# Interface replacements in a nanobody designed against 7,8-dihydroneopterin aldolase

The nanobody covers a surface of *Fulvivirga* 7,8-dihydroneopterin aldolase made up of a strand rich in aromatic residues, an adjoining asparagine-rich stretch and one face of a helix.

Target sequence: MGKITLEGLAFYSYHGYHAVERENGNHFELNITVDTDFSDAAENDDLAKTVDYEKLYAIAKTEMANTSKLLEHVVNNIGKRILKEEGVNEVEVSLSKFNPPINGECKRATVSMKFRH

Starting nanobody: DVQLVESGGGLVQAGGSLRLSCAASGFTFSKYNMYWGRQAPGKGREWVSGIFLNEGFTAYASSVKGRFTISRDNAKNTLYLQMNNLKPEDTALYYCAKELEKKAVVLGEADNAYWGQGTQVTVSS

In the starting complex, the binder's CDR3 loop runs along target residues A10 to Y14 and reaches the helix, while CDR2 gathers around target Y12. All structures and binding changes described here are computational predictions rather than experimental observations. Numbering is sequential along each chain and follows no antibody scheme, and residues belong to the binder unless assigned to the target. Each mutant is made from, and compared with, the best design so far, called the reference.

## 1. Mutant A104T

A104, in CDR3, rests against target S13 and M64. Its replacement with threonine is predicted to be advantageous, and the mutant becomes the reference. T104 keeps those contacts, reaches target F11 and A65, and hydrogen-bonds to target S13 and the M64 backbone. The added hydroxyl and methyl groups probably suit this partly polar site, outweighing a lost hydrogen bond between E109 and target Y57.

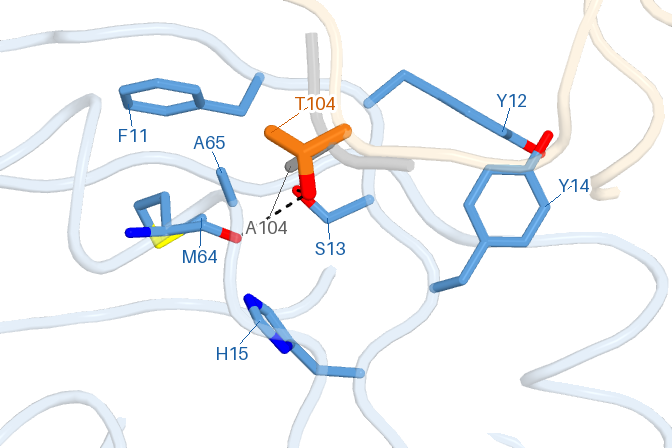
A104T beside target F11, S13, M64 and A65, with the old side chain in gray, the new one in orange and target residues in blue. Each close-up shows one of several predicted models, with close polar atoms joined by dashes; the text follows the consensus of the predictions, so the two can differ.

## 2. Mutant V106Y

Tyrosine replaces V106, a CDR3 residue lying against target F11 and K61. Predicted binding is reduced, so valine stays. The tyrosine retains target F11 but exchanges K61 for L9, A10 and Y57. Although it touches more of the target, the ring may be too bulky to sit comfortably between strand and helix.

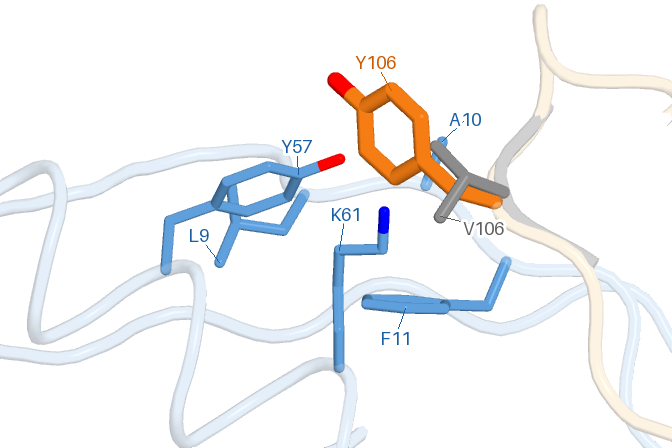
V106Y with target L9, A10, F11, Y57 and K61.

## 3. Mutant E55Q, V105A, L107F

E55 in CDR2 only grazes target N99. In CDR3, V105 and L107 form main-chain hydrogen bonds with target Y12 and A10, respectively, and the leucine also contacts target A10 and F11. The mutant is expected to be a weaker binder and is set aside.

Q55 settles against target N99, and A105 keeps its backbone bond. F107 spreads onto target Y12 and H27 but loses the bond to A10. Disturbed backbone pairing is a plausible cause, although no replacement is tested alone.

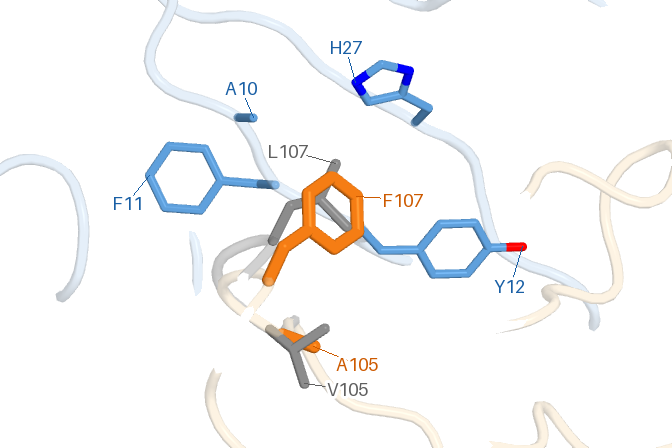
L107F and V105A with target A10, F11, Y12 and H27.

## 4. Mutant L107I

L107, which lies on target A10 and F11, is exchanged for its isomer isoleucine. Predicted binding is improved, and the replacement is carried forward. I107 preserves these contacts and the backbone bond to target A10 while also reaching target H27. Elsewhere, E55 meets target N99, and N54 loses its bond to the target G25 backbone. A β-branched side chain favors an extended backbone, which may help this segment pair with the target strand.

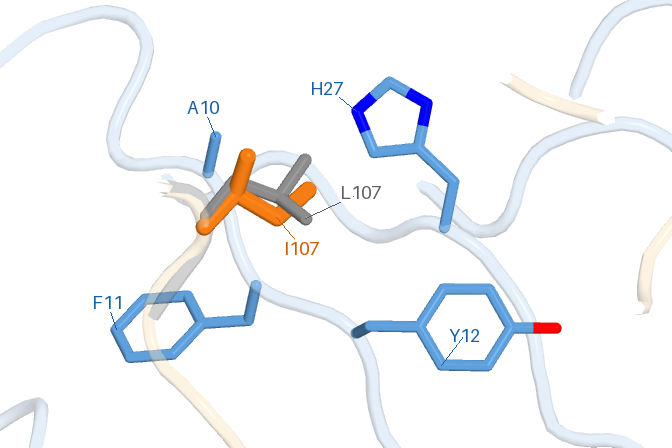
L107I with target A10, F11, Y12 and H27.

## 5. Mutant N33R

N33, in CDR1, touches target Y12 and hydrogen-bonds to target Y14. Arginine here is predicted to be damaging, and the reference stands. R33 still meets target Y12, but both it and E99 lack a bond to target Y14. Contacts from E55 to target N99 and from T104 to target F11 also disappear. The long, charged side chain probably disrupts a compact polar arrangement around target Y14.

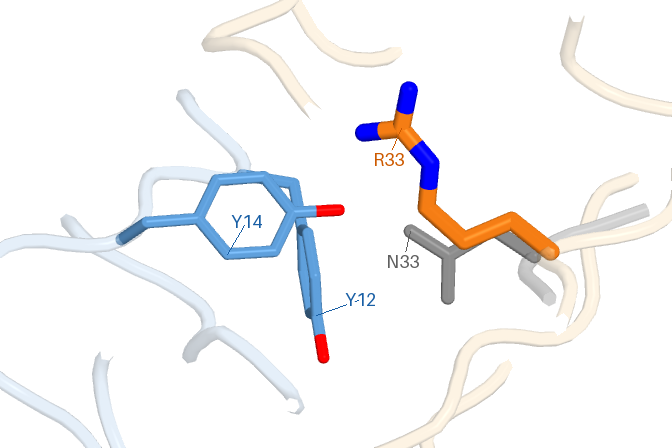
N33R beside target Y12 and Y14.

## 6. Mutant N33R, L53Q, E99R

Arginines replace both N33 and the CDR3 residue E99, the hydrogen-bond partners of target Y14, while glutamine replaces L53, which leans on target N24 from CDR2. Predicted binding is greatly reduced, and none of these replacements is kept. The mutant cannot be placed reliably on the target, so contacts offer no explanation. Losing both partners of the tyrosine while crowding positive charges together is one possibility.

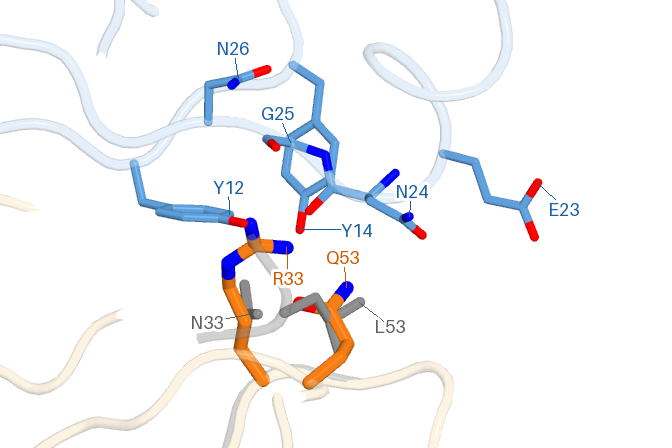
N33R and L53Q laid onto the earlier design's pose, near target Y12, Y14 and E23 to N26.

## 7. Mutant E99P

Here E99, with its hydrogen bond to target Y14, is changed alone. The proline mutant is expected to be a weaker binder, so glutamate remains. P99 makes no lasting contact with the target. N54 regains its bond to target G25, but E55 parts from target N99 and T104 from target F11. The missing carboxylate is the likeliest cause, perhaps compounded by the constraint proline places on the loop.

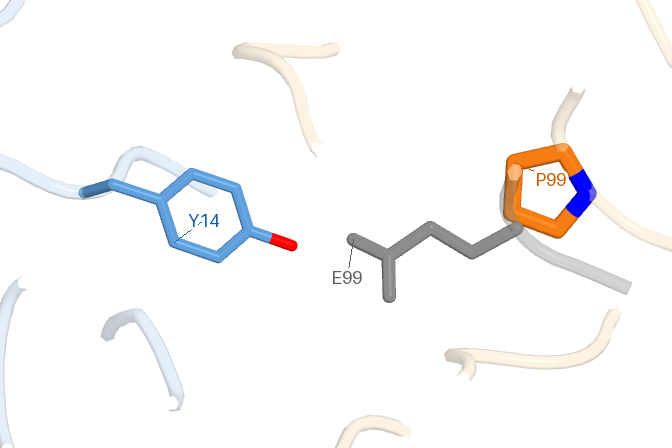
E99P beside target Y14.

## 8. Mutant N54S, T104G, V106A

These replacements all shorten side chains. N54 in CDR2 contacts target Y12 and N26, T104 bonds to target S13 and M64, and V106 touches target F11 and K61. The combination is predicted to be advantageous and becomes the reference.

S54 keeps the interactions with target Y12 and hydrogen-bonds to target N26, while A106 retains only target F11. G104 gives up the threonine's contacts for a main-chain hydrogen bond with target A65. Smaller side chains may let CDR3 approach the helix more closely, but this mutant alone cannot apportion the credit.

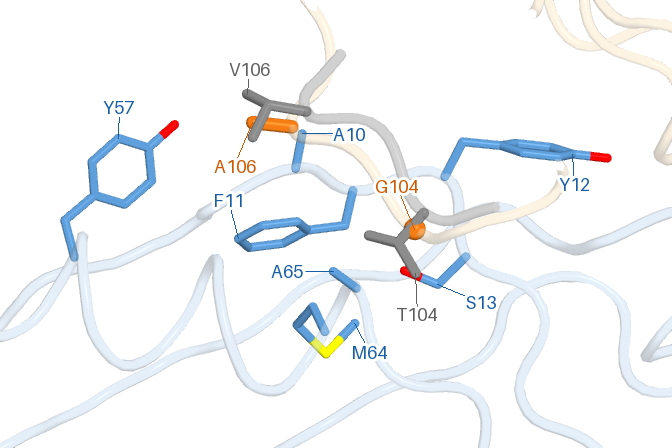
T104G and V106A with target A10 to S13, Y57, M64 and A65.

## 9. Mutant G104Q

Glutamine replaces G104, whose backbone bonds to that of target A65. This mutant is expected to be a much weaker binder and is dropped. The bond is gone, and Q104 merely brushes target Y12, S13 and Y14. The side chain probably holds the loop away from the helix without supplying useful contacts of its own.

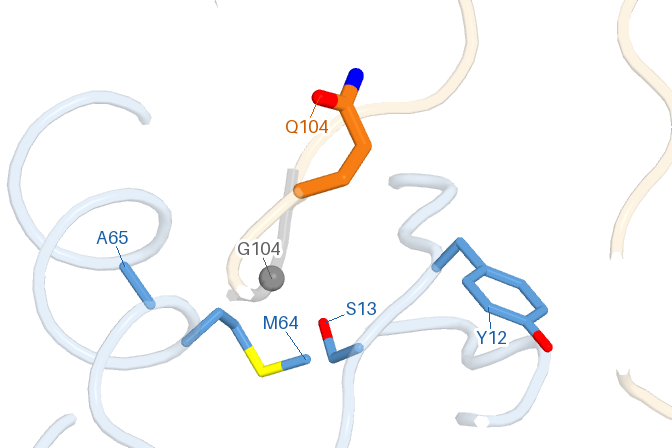
G104Q with target Y12, S13, M64 and A65.

## 10. Mutant G104A

Restoring the original alanine adds just a methyl group to the glycine that bonds with target A65. Predicted binding is sharply reduced, and glycine is retained. A104 again touches target S13 and M64, and F57 gains contact with target Y12, but the backbone bond is lost. The close approach, or the backbone shape it requires, seems to depend on glycine. Threonine's earlier advantage over alanine may reflect an alternative fit based on its own hydrogen bonds.

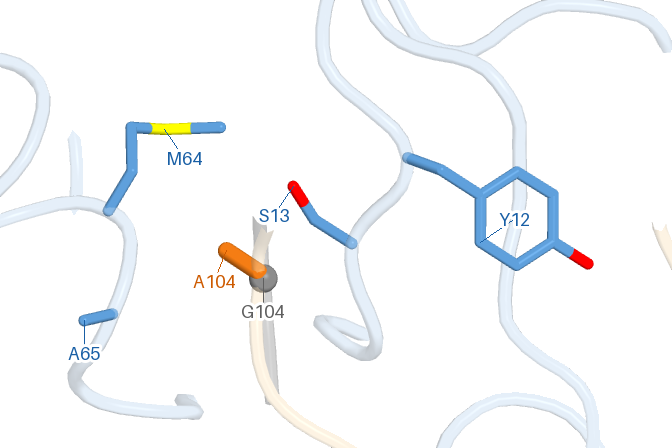
G104A with target Y12, S13, M64 and A65.

## 11. Mutant E99R, G104P, E109R

Within CDR3, E99 bonds to target Y14, G104 bonds to target A65, and E109 forms a salt bridge with target K61. Replacing them together is predicted to be severely damaging, leaving the reference as it is. No dependable bound arrangement emerges, so the cause is uncertain. Proline lacks glycine's flexibility and amide hydrogen, and either charge reversal could also contribute.

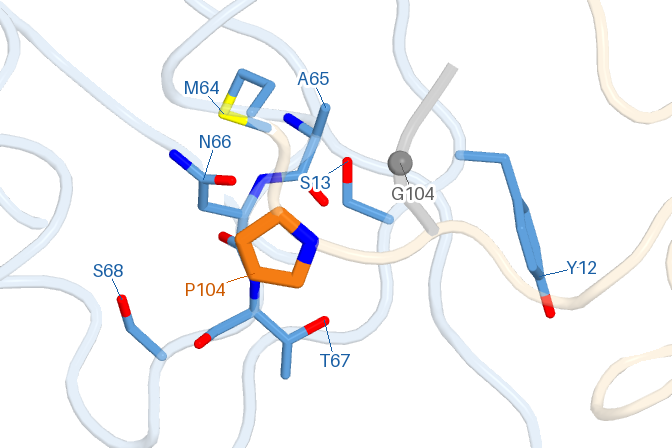
G104P laid onto the earlier design's pose, near target Y12, S13 and M64 to S68.

## 12. Mutant L53N, S54R, E99R

In the reference, L53 touches target N24, S54 engages target Y12 and N26, and E99 bonds to target Y14. Predicted binding is reduced for this mutant, which is not carried forward.

R54 keeps the serine's interactions and adds bonds to the backbone of target F98 and N99, while K102 gains a salt bridge with target E23. However, N53 only skims the surface, R99 has no stable partner, and E55 leaves target N99. These losses apparently outweigh the gains, consistent with the earlier cost of replacing E99 alone.

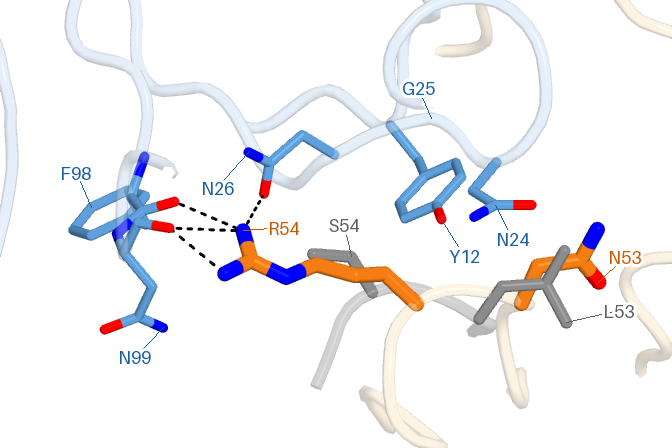
S54R and L53N with target Y12, N24, G25, N26, F98 and N99.

## 13. Mutant S54N

S54, beside target Y12 and N26, reverts to asparagine. The replacement is predicted to be tolerated, with no clear gain, so the reference keeps serine. N54 maintains the existing bonds and adds one to the target G25 backbone. E109 regains its bond to target Y57, while E55 loses target N99. Either small polar residue appears adequate, suggesting that the improvement in mutant 8 comes from one or both of its CDR3 replacements.

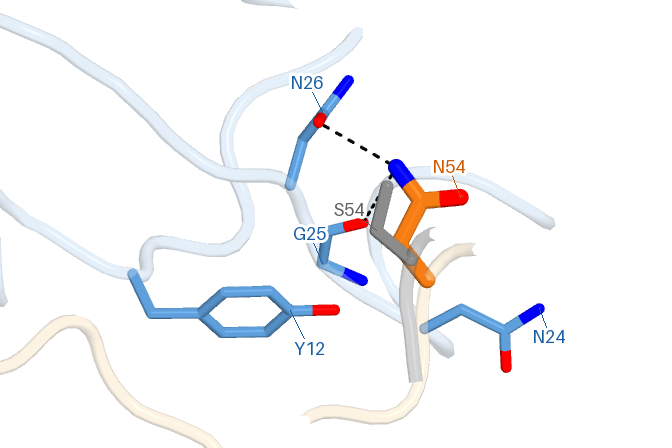
S54N with target Y12, N24, G25 and N26.

## 14. Mutant N33I, E55V, G104I

Branched hydrophobic residues replace N33, which bonds to target Y14, E55, which touches target N99, and G104, which bonds to target A65. The result is expected to be a far weaker binder and is discarded. All of those interactions vanish, as does the bond from S54 to target N26. I33 and F57 lie against target Y12, and I104 against target F11, M64 and A65, but nonpolar contact seemingly cannot make up for the lost hydrogen bonds. The individual contributions remain unresolved.

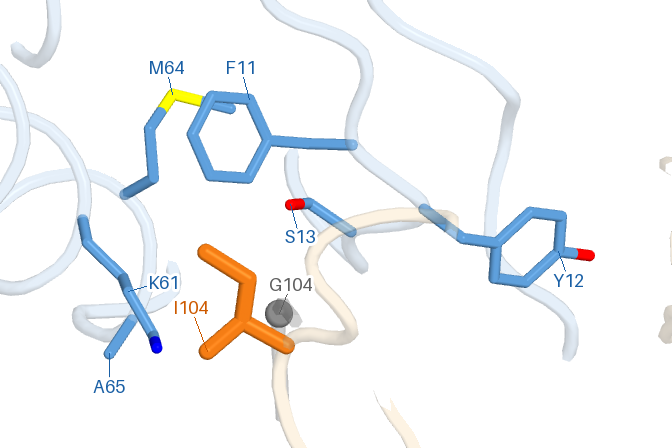
G104I with target F11 to S13, K61, M64 and A65.

## 15. Mutant I107S

I107 covers target A10 and F11 and pairs with the A10 backbone. Serine is predicted to be highly damaging, and isoleucine stays. The model gives no trustworthy complex to inspect. Serine could in principle make the same backbone bond, so the likely loss is the hydrophobic bulk that helps hold this segment against the strand.

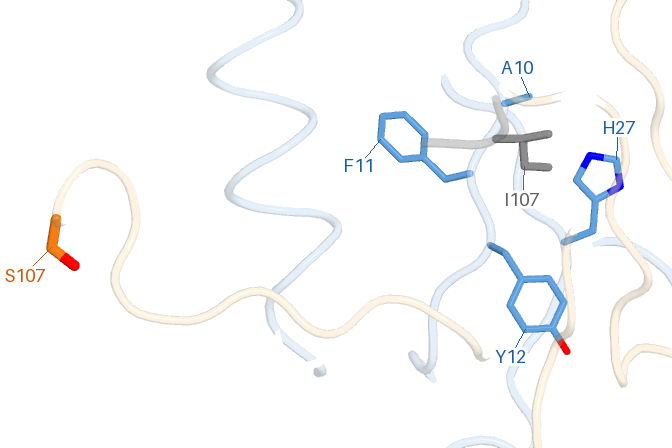
I107S laid onto the earlier design's pose, near target A10, F11, Y12 and H27.

## 16. Mutant E109Y

Tyrosine replaces E109, the salt-bridge partner of target K61. Predicted binding is essentially unchanged, and the reference is kept. Y109 makes only glancing contact with target Y57, and both the salt bridge and the bond from G104 to target A65 are absent. The contacts do not explain why this costs so little. The result suggests that the salt bridge is dispensable and that glycine's value goes beyond its hydrogen bond.

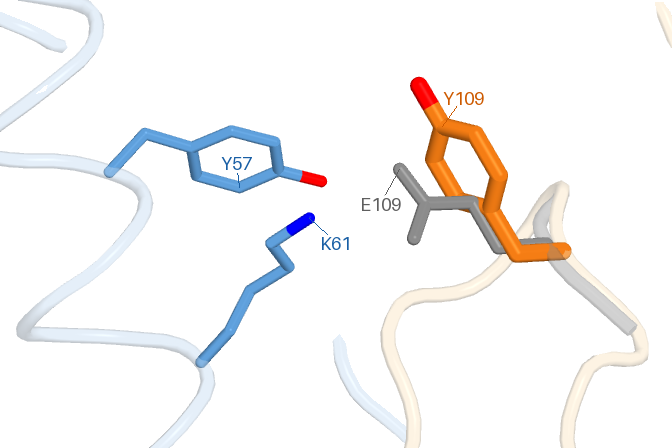
E109Y beside target Y57 and K61.

## 17. Mutant F52W, S54I, K102Y

F52 and S54 in CDR2 both touch target Y12, and the serine also bonds to target N26. K102 in CDR3 lies along target Y14 and bonds to the target E23 backbone. Predicted binding is greatly reduced, and the mutant is set aside. Its position on the target is too uncertain to show why. Crowding around target Y12 and the loss of polar bonds are both plausible.

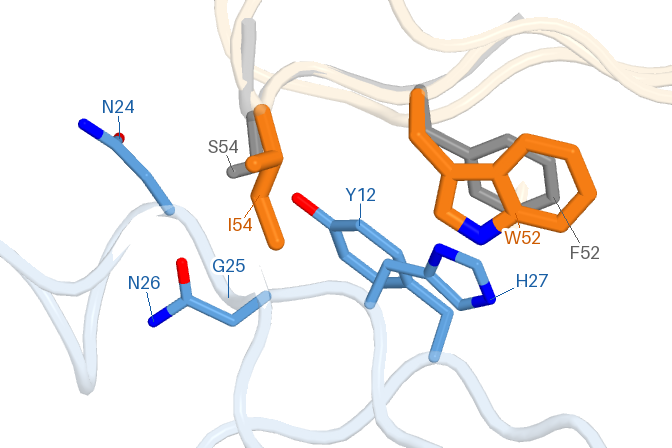
S54I and F52W laid onto the earlier design's pose, near target Y12 and N24 to H27.

## The final design and what the target favors

The best design is mutant 8, which differs from the start by N54S, A104G, V106A and L107I. It is expected to be a much stronger binder than the starting nanobody, and its interface is modelled with confidence.

Final sequence: DVQLVESGGGLVQAGGSLRLSCAASGFTFSKYNMYWGRQAPGKGREWVSGIFLSEGFTAYASSVKGRFTISRDNAKNTLYLQMNNLKPEDTALYYCAKELEKKGVAIGEADNAYWGQGTQVTVSS

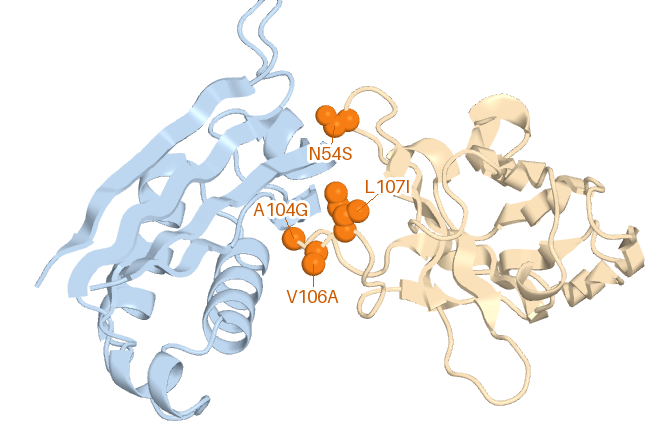
The whole final complex, with the target in pale blue, the binder in pale orange and side chains that differ from the start as orange spheres.

The predictions favor a CDR3 that pairs its backbone with target Y12 and A10 through positions 105 and 107. Position 107 does best with a hydrophobic side chain that preserves this pairing, with isoleucine ahead of leucine and serine strongly disfavored. Near the helix, the preferred combination is glycine at 104 and alanine at 106. In that setting even a methyl group at 104 is predicted to be costly, and tyrosine at 106 fares worse than valine.

Around target Y14, the predictions favor keeping N33 and E99 as hydrogen-bond partners and avoiding arginine at 33 or proline at 99. Position 54 accepts serine or asparagine beside target Y12 and N26, and position 109 can do without its charge. Aromatic F52, aliphatic L53 and the long, polar K102 are reasonable to retain, though they are replaced only in combinations. Overall, close backbone fit and well-placed polar groups serve predicted binding better than large side chains that simply touch more of the target.